Shaping a nanobody against a fungal glutaredoxin-like protein

How does a binder cover exposed aromatic and aliphatic side chains while also satisfying the charged and polar groups around them? That is the problem posed by this site on a glutaredoxin-like protein from Kickxellomycotina. A largely hydrophobic strand lies among loops and helices bearing acids, lysines and hydrogen-bonding groups, and any polar group that loses its water on binding needs a new partner.

The target sequence is: MSQKKLLLTIFTHAECQLCRNAKAKLAIVQEKVPFDIQEVDIKSPENKKWFDEYRYDVPVVHANEKFLLWHQVDIESTIKKLQDILKS

The starting binder, a nanobody of 126 residues, is: EVQLVESGGGLVQPGGSLRLSCAASGRGFSRYDAAWYRQAPGKGRELVAGIDDTGVTYYADSVKGRFTISRDNAKNTLYLQMNSLRPEDTAVYYCAAVLPYSPDNEDDENAGEKYWGQGTLVTVSS

All structures here, and every gain, loss or tie, are computed estimates and not measurements. Residues are numbered sequentially along each chain, not by an antibody scheme, and belong to the binder unless marked as the target's. CDR1, CDR2 and CDR3 are the nanobody's variable loops. Each candidate is made from and compared with the current lead, the best design so far, which is initially the starting binder.

1. Tyr101 in CDR3 rests against target Lys66 and Ile85, and its backbone hydrogen-bonds to that of target Phe67. Which direction does affinity move with Tyr101Phe? Prediction: Nowhere; it stays about level, and the lead is unchanged. Phenylalanine keeps the backbone bond and the contact with target Lys66 but loses target Ile85. The tyrosine hydroxyl therefore seems to contribute little.

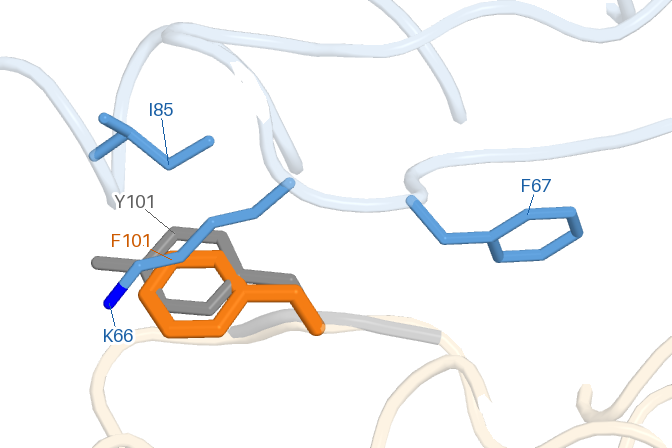
Tyr101Phe, with the old side chain in gray, the new one in orange and target Lys66, Phe67 and Ile85 in blue. Only one of the repeated predictions is pictured each time, with dashes for its possible hydrogen bonds; only those that persist from model to model count as bonds in the text.

2. Pro100 in CDR3 lies against target Phe67. Does Pro100Phe do anything to binding at all? Prediction: Yes, it weakens it, so proline stays. The new ring still meets target Phe67 and also reaches target Lys81. Proline restricts the backbone, and losing that restraint may cost more than the added contact returns.

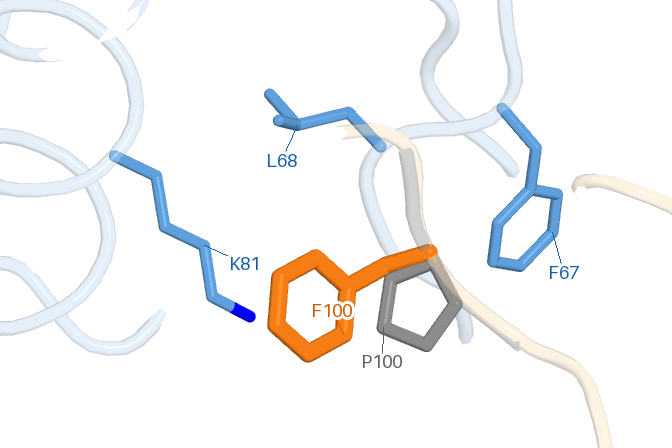
Pro100Phe beside target Phe67, Leu68 and Lys81.

3. Tyr58 in CDR2 hydrogen-bonds to target His71 and leans on both it and target Gln72, while Pro100 meets target Phe67. Would one anticipate that Tyr58Asp/Pro100Val binds less well than the current lead? Prediction: Yes, weaker binding is anticipated, and neither replacement is kept. Both new residues retain their predecessors' partners, so those contacts do not explain the decline. The loss of an aromatic surface, of proline's rigidity, or of both could be responsible.

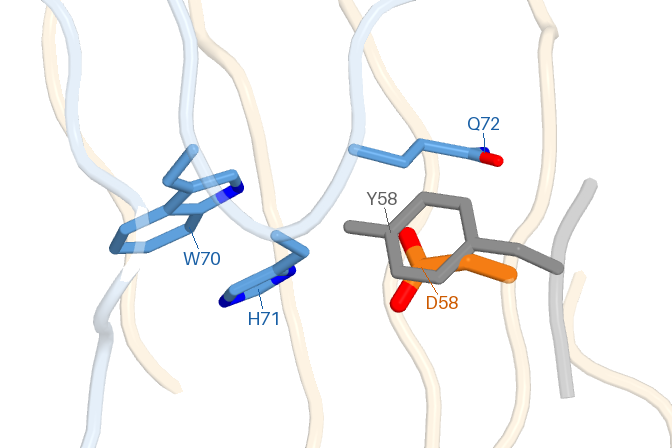
Tyr58Asp with target Trp70, His71 and Gln72.

4. Asp33 in CDR1 sits against target Trp70. Will Asp33Ile let the binder engage the target more strongly? Prediction: Yes, more strongly, and this candidate becomes the lead. Isoleucine contacts target Phe67 and Leu69 as well as Trp70. A branched hydrocarbon plausibly suits this nonpolar strand, at least with the rest of the binder as it stands.

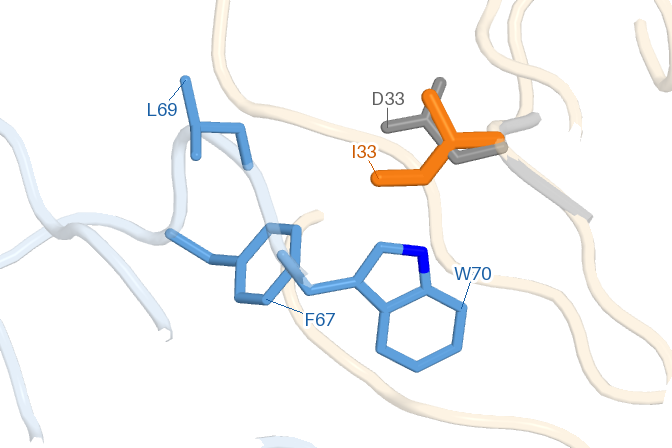
Asp33Ile near target Phe67, Leu69 and Trp70.

5. Asp52 in CDR2 only grazes target Gln72 and Ser77. Would swapping the current lead for the Asp52Glu variant improve the binder? Prediction: Yes, an improvement, and Glu52 joins Ile33 in the lead. Glutamate hydrogen-bonds to both target residues. Its extra methylene probably supplies the reach, with a benefit that outweighs coming close to the like charge of target Asp74.

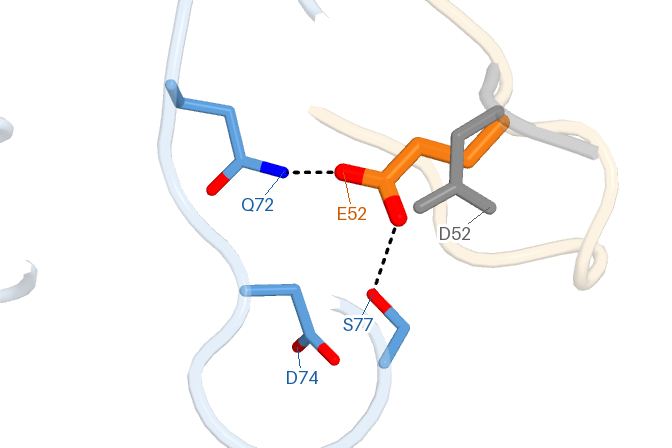
Asp52Glu among target Gln72, Asp74 and Ser77.

6. In CDR3, Leu99 brushes target Phe67 and Glu106 brushes target Lys66. Does Leu99Phe/Glu106Asp improve or worsen binding? Prediction: It worsens it greatly, and the pair is dropped. Phe99 remains marginal, and Asp106 has no lasting target contact. Asp108 gains a salt bridge to target Lys66, but Pro100 loses its packing against target Phe67. This suggests a disturbed loop, although the effect cannot be assigned to either replacement.

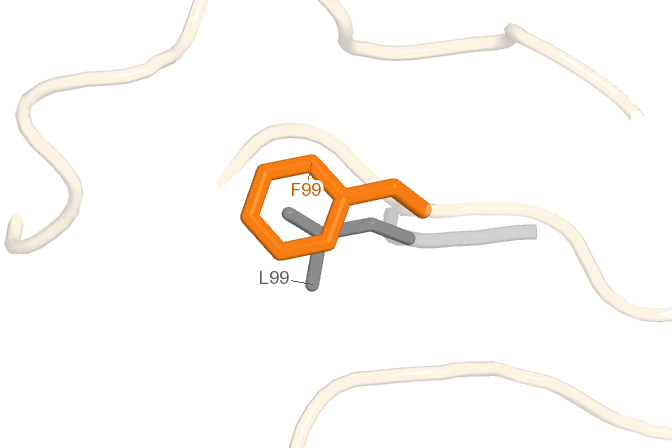
Leu99Phe, with no target residue near enough to be drawn.

7. Ala96 in CDR3 just reaches target Trp70, while Tyr101 contacts target Lys66 and Ile85 and the backbone of target Phe67. Which way does affinity move with Ala96Arg/Tyr101Ile? Prediction: Steeply downward, so the lead stands. Arg96 forms a salt bridge with target Asp57 and lies against target Trp70. Ile101 keeps the backbone bond and meets target Lys66 and Leu68. However, Lys114 loses its hydrogen bond to the backbone of target Glu53, and Ile33 leaves target Phe67. Arginine may crowd its neighbors, though the missing ring at 101 could also matter.

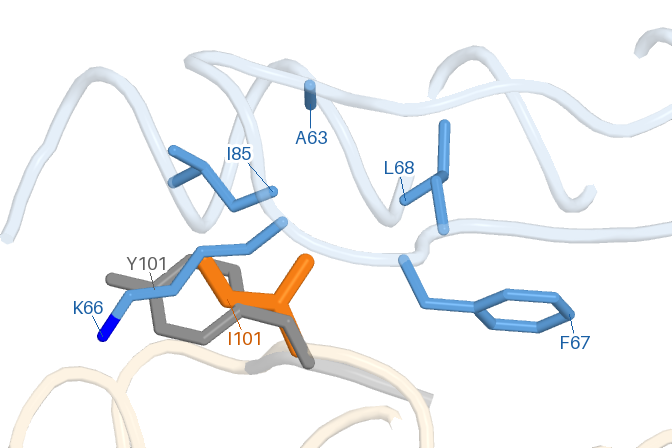
Tyr101Ile with nearby target residues, including Lys66, Phe67, Leu68 and Ile85.

8. In the current lead, Pro100 touches target Phe67 and Leu68. Lys114, also in CDR3, forms a salt bridge with target Asp57, hydrogen-bonds to the backbone of target Glu53 and lies along target Trp70. Does Pro100Asn/Lys114Asp affect binding at all? Prediction: Yes, it weakens it severely, and both replacements are discarded. The complex cannot be modelled reliably, so no new contacts can be described. Repulsion between Asp114 and the target's acids is a reasonable guess, perhaps compounded by a looser loop.

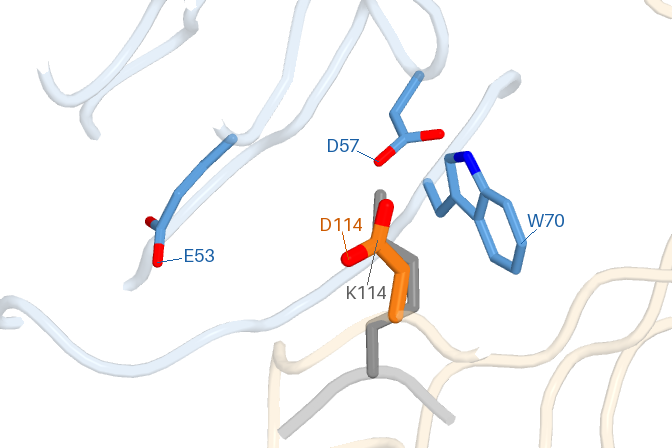
Lys114Asp with target Glu53, Asp57 and Trp70.

9. Glu52 hydrogen-bonds to target Gln72 and Ser77, close to the negative charge of target Asp74. Would one expect Glu52Arg to bind less well than the current lead? Prediction: Yes, weaker binding is expected, and glutamate remains. Arginine keeps the bond to target Gln72, loses the one to target Ser77 and forms no salt bridge with target Asp74. A complementary charge apparently offers little when the geometry does not fit.

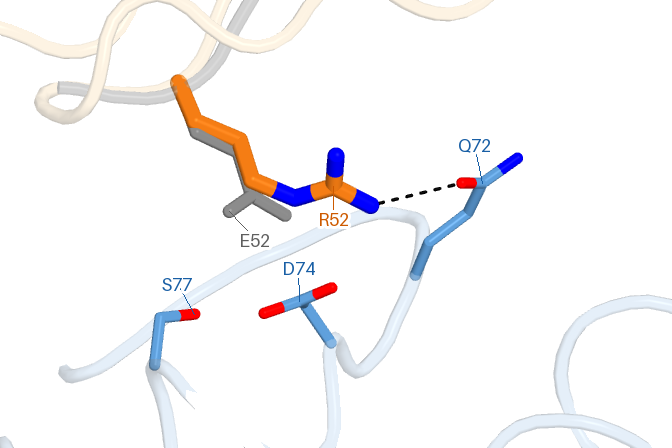
Glu52Arg beside target Gln72, Asp74 and Ser77.

10. Pro103 in CDR3 nestles against target Asp84, Ile85 and Ser88, at the end of the target's last helix. Will Pro103Lys let the binder engage more strongly? Prediction: No, less strongly, so the lead keeps proline. Lysine touches target Asp84 and Ser88 without forming a salt bridge, and the contact with target Ile85 disappears. The compact, nonpolar proline ring probably fits here better than a flexible chain.

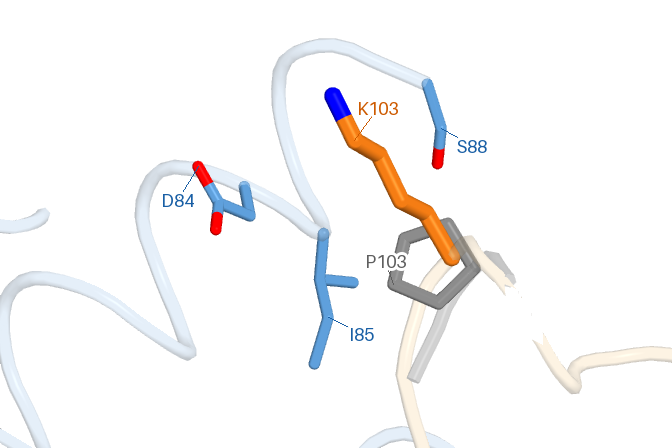
Pro103Lys near target Asp84, Ile85 and Ser88.

11. Tyr58 lies against target His71 and Gln72, with a hydrogen bond to the former. Would trading the current lead for the Tyr58His variant give a better binder? Prediction: No, a setback, and tyrosine is retained. Histidine keeps the same partners, but Glu52 loses its bond to target Gln72. The larger tyrosine ring may cover this target loop more fully and help support the neighboring hydrogen bond.

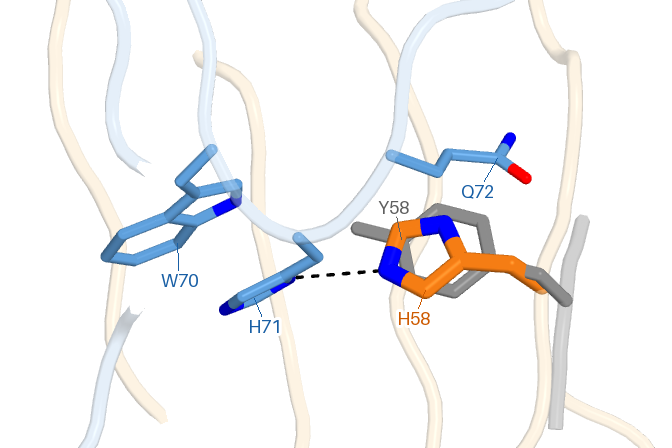
Tyr58His alongside target Trp70, His71 and Gln72.

12. Lys114 engages the charge of target Asp57, the backbone of target Glu53 and the side of target Trp70. Does Lys114His improve or worsen binding? Prediction: It worsens it by a wide margin, and lysine stays. Histidine contacts target Tyr54 and Trp70 and hydrogen-bonds to target Asp57, but the salt bridge and the backbone bond are gone. Being shorter and mostly uncharged, it likely cannot stand in for lysine's well-placed ammonium group.

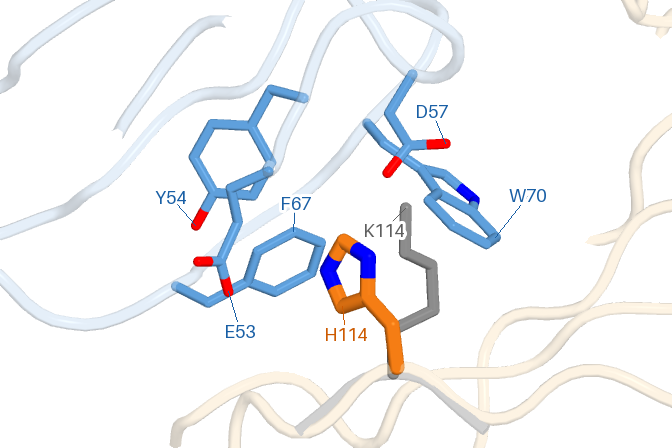
Lys114His among target Glu53, Tyr54, Asp57, Phe67 and Trp70.

13. Pro103 contacts target Asp84, Ile85 and Ser88. In which direction does affinity move with Pro103Gln? Prediction: Downward, leaving the lead as it is. Glutamine keeps only the contact with target Ser88. A charged and a neutral replacement have now both lost target Ile85 and fared worse, which points to proline's shape or stiffness as the useful property.

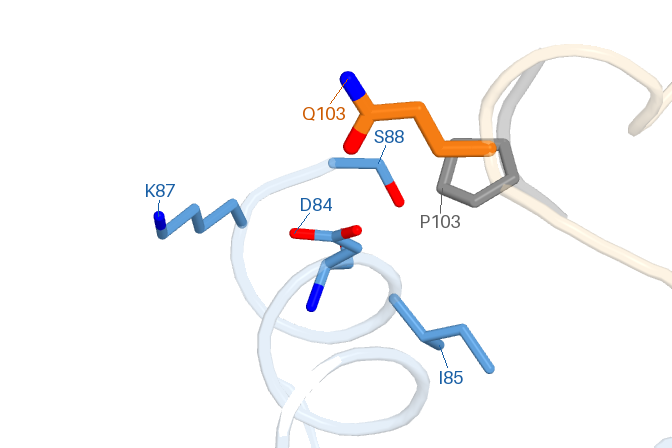
Pro103Gln with target Asp84, Ile85, Lys87 and Ser88.

14. Ile33 now rests on target Phe67 and Trp70, while Ala111 in CDR3 has no consistent target contact. Does Ile33Asp/Ala111Val do anything to binding? Prediction: Yes, it strengthens it, and the new lead carries Asp33, Glu52 and Val111. Asp33 only skims target Phe67, Leu68, Leu69, Trp70 and Lys81, and Val111 just reaches target Phe67. These light contacts do not explain the gain, especially as isoleucine was favored at 33 earlier. Valine may help settle CDR3, and Glu52 is no longer close to target Asp74, but neither replacement is tested alone in this background.

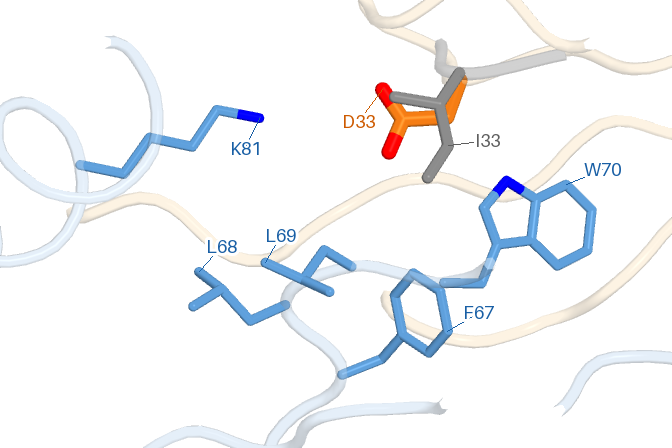
Ile33Asp beside target Phe67, Leu68, Leu69, Trp70 and Lys81.

15. Glu52 hydrogen-bonds to target Gln72 and Ser77, and its CDR2 neighbor Thr54 lightly touches target Ser77 and Lys81. Would one anticipate weaker binding from Glu52Asn/Thr54Val than from the current lead? Prediction: No, comparable binding is anticipated, and the lead is unchanged. Both new residues merely graze target Ser77, while Asp33 settles against target Trp70. That packing or the valine may offset the lost hydrogen bonds, or those bonds may matter less in this background.

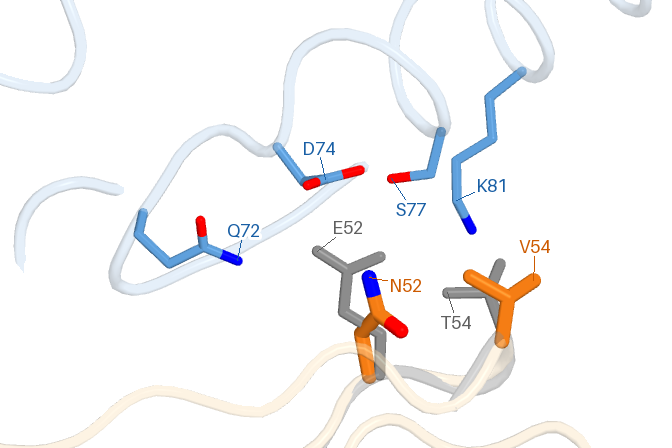
Glu52Asn/Thr54Val near target Gln72, Asp74, Ser77 and Lys81.

16. Ala96 makes glancing contact with target Trp70, and Lys114 engages target Glu53, Asp57 and Trp70. Will Ala96Gln/Lys114Arg let the binder hold the target more strongly? Prediction: No, far less strongly, and neither is carried forward. Both new residues lie against target Trp70, and Arg114 forms salt bridges with target Glu53 and Asp57. Yet framework Tyr37 loses its packing against target Tyr56 and His71, and Glu52 loses its bond to target Gln72. The added bulk seems to buy local contacts at the expense of the wider fit.

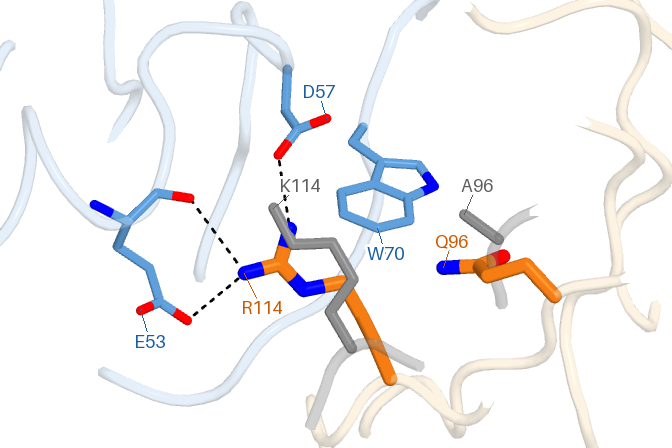
Ala96Gln/Lys114Arg with target Glu53, Asp57 and Trp70.

17. Asp107 in CDR3 makes no persistent contact with the target. Would exchanging the current lead for the Asp107Glu variant improve binding? Prediction: No, it is a lateral change and is not kept. Glutamate likewise finds no steady partner, although Glu106 gains a salt bridge to target Lys66. That pairing may be exposed to water, where salt bridges often add little.

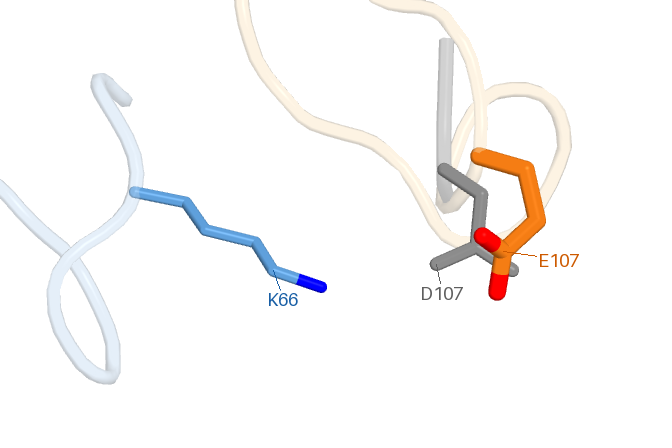
Asp107Glu shown with target Lys66.

18. Asp33 lightly touches the target strand from Phe67 to Trp70, as well as target Lys81. Does Asp33Ser improve or worsen binding? Prediction: Neither; it looks neutral, and aspartate stays. Serine only brushes target Trp70, while Thr54 comes to rest against target Ser77. The negative charge at 33 appears dispensable.

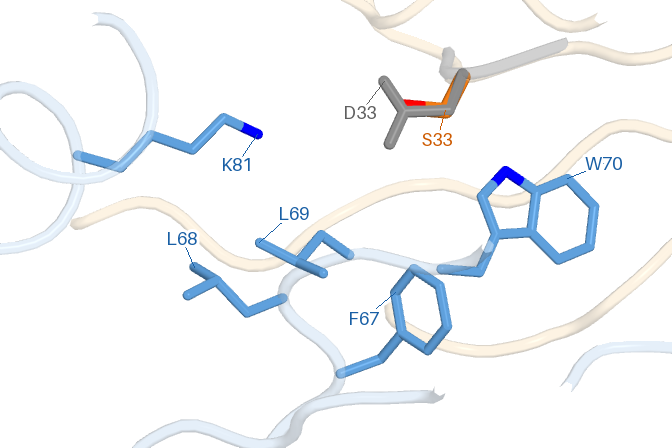
Asp33Ser alongside target Phe67, Leu68, Leu69, Trp70 and Lys81.

The best design overall is candidate 14. Because position 33 has returned to aspartate, it differs from the start only by Asp52Glu/Ala111Val. It is predicted to bind far better than the starting binder, and its interface is modelled with confidence.

Its sequence is: EVQLVESGGGLVQPGGSLRLSCAASGRGFSRYDAAWYRQAPGKGRELVAGIEDTGVTYYADSVKGRFTISRDNAKNTLYLQMNSLRPEDTAVYYCAAVLPYSPDNEDDENVGEKYWGQGTLVTVSS

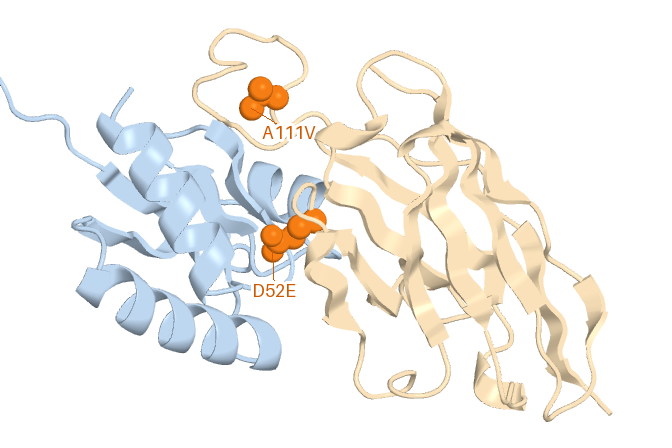
The whole final complex, with the target in pale blue, the binder in pale orange and the side chains of Asp52Glu/Ala111Val as orange spheres.

What does this target want from a binder? The predictions most clearly favor lysine at 114, a slender, positive side chain that can lie along target Trp70 and reach target Asp57 and the backbone of target Glu53. Along the target's hydrophobic strand, Val98 and Pro100 provide compact nonpolar cover, while position 101 pairs with the backbone of target Phe67 and accepts tyrosine or phenylalanine. Proline is also preferred at 103, against target Ile85.

On the polar side, the predictions favor tyrosine at 58, against target His71 and Gln72. Glutamate at 52 fares better than aspartate or arginine, although asparagine is tolerated together with Val54. Asp53 pairs with target Lys81, Val56 meets target Asp74, and framework Tyr37, Arg45 and Leu47 between them cover target Tyr56 and His71, but none of these is varied. Val111 belongs to the best combination without a separately established role. Position 107 accepts either acid, and the preference at 33 is unsettled and may depend on its surroundings.

The predictions disfavor replacing either proline, shrinking Tyr58 or removing the positive charge at 114. They also disfavor the combinations that enlarge Ala96 or Leu99, though those replacements are never tested alone. Above all, they argue against adding a salt bridge or a bulky contact where it displaces interactions that already fit.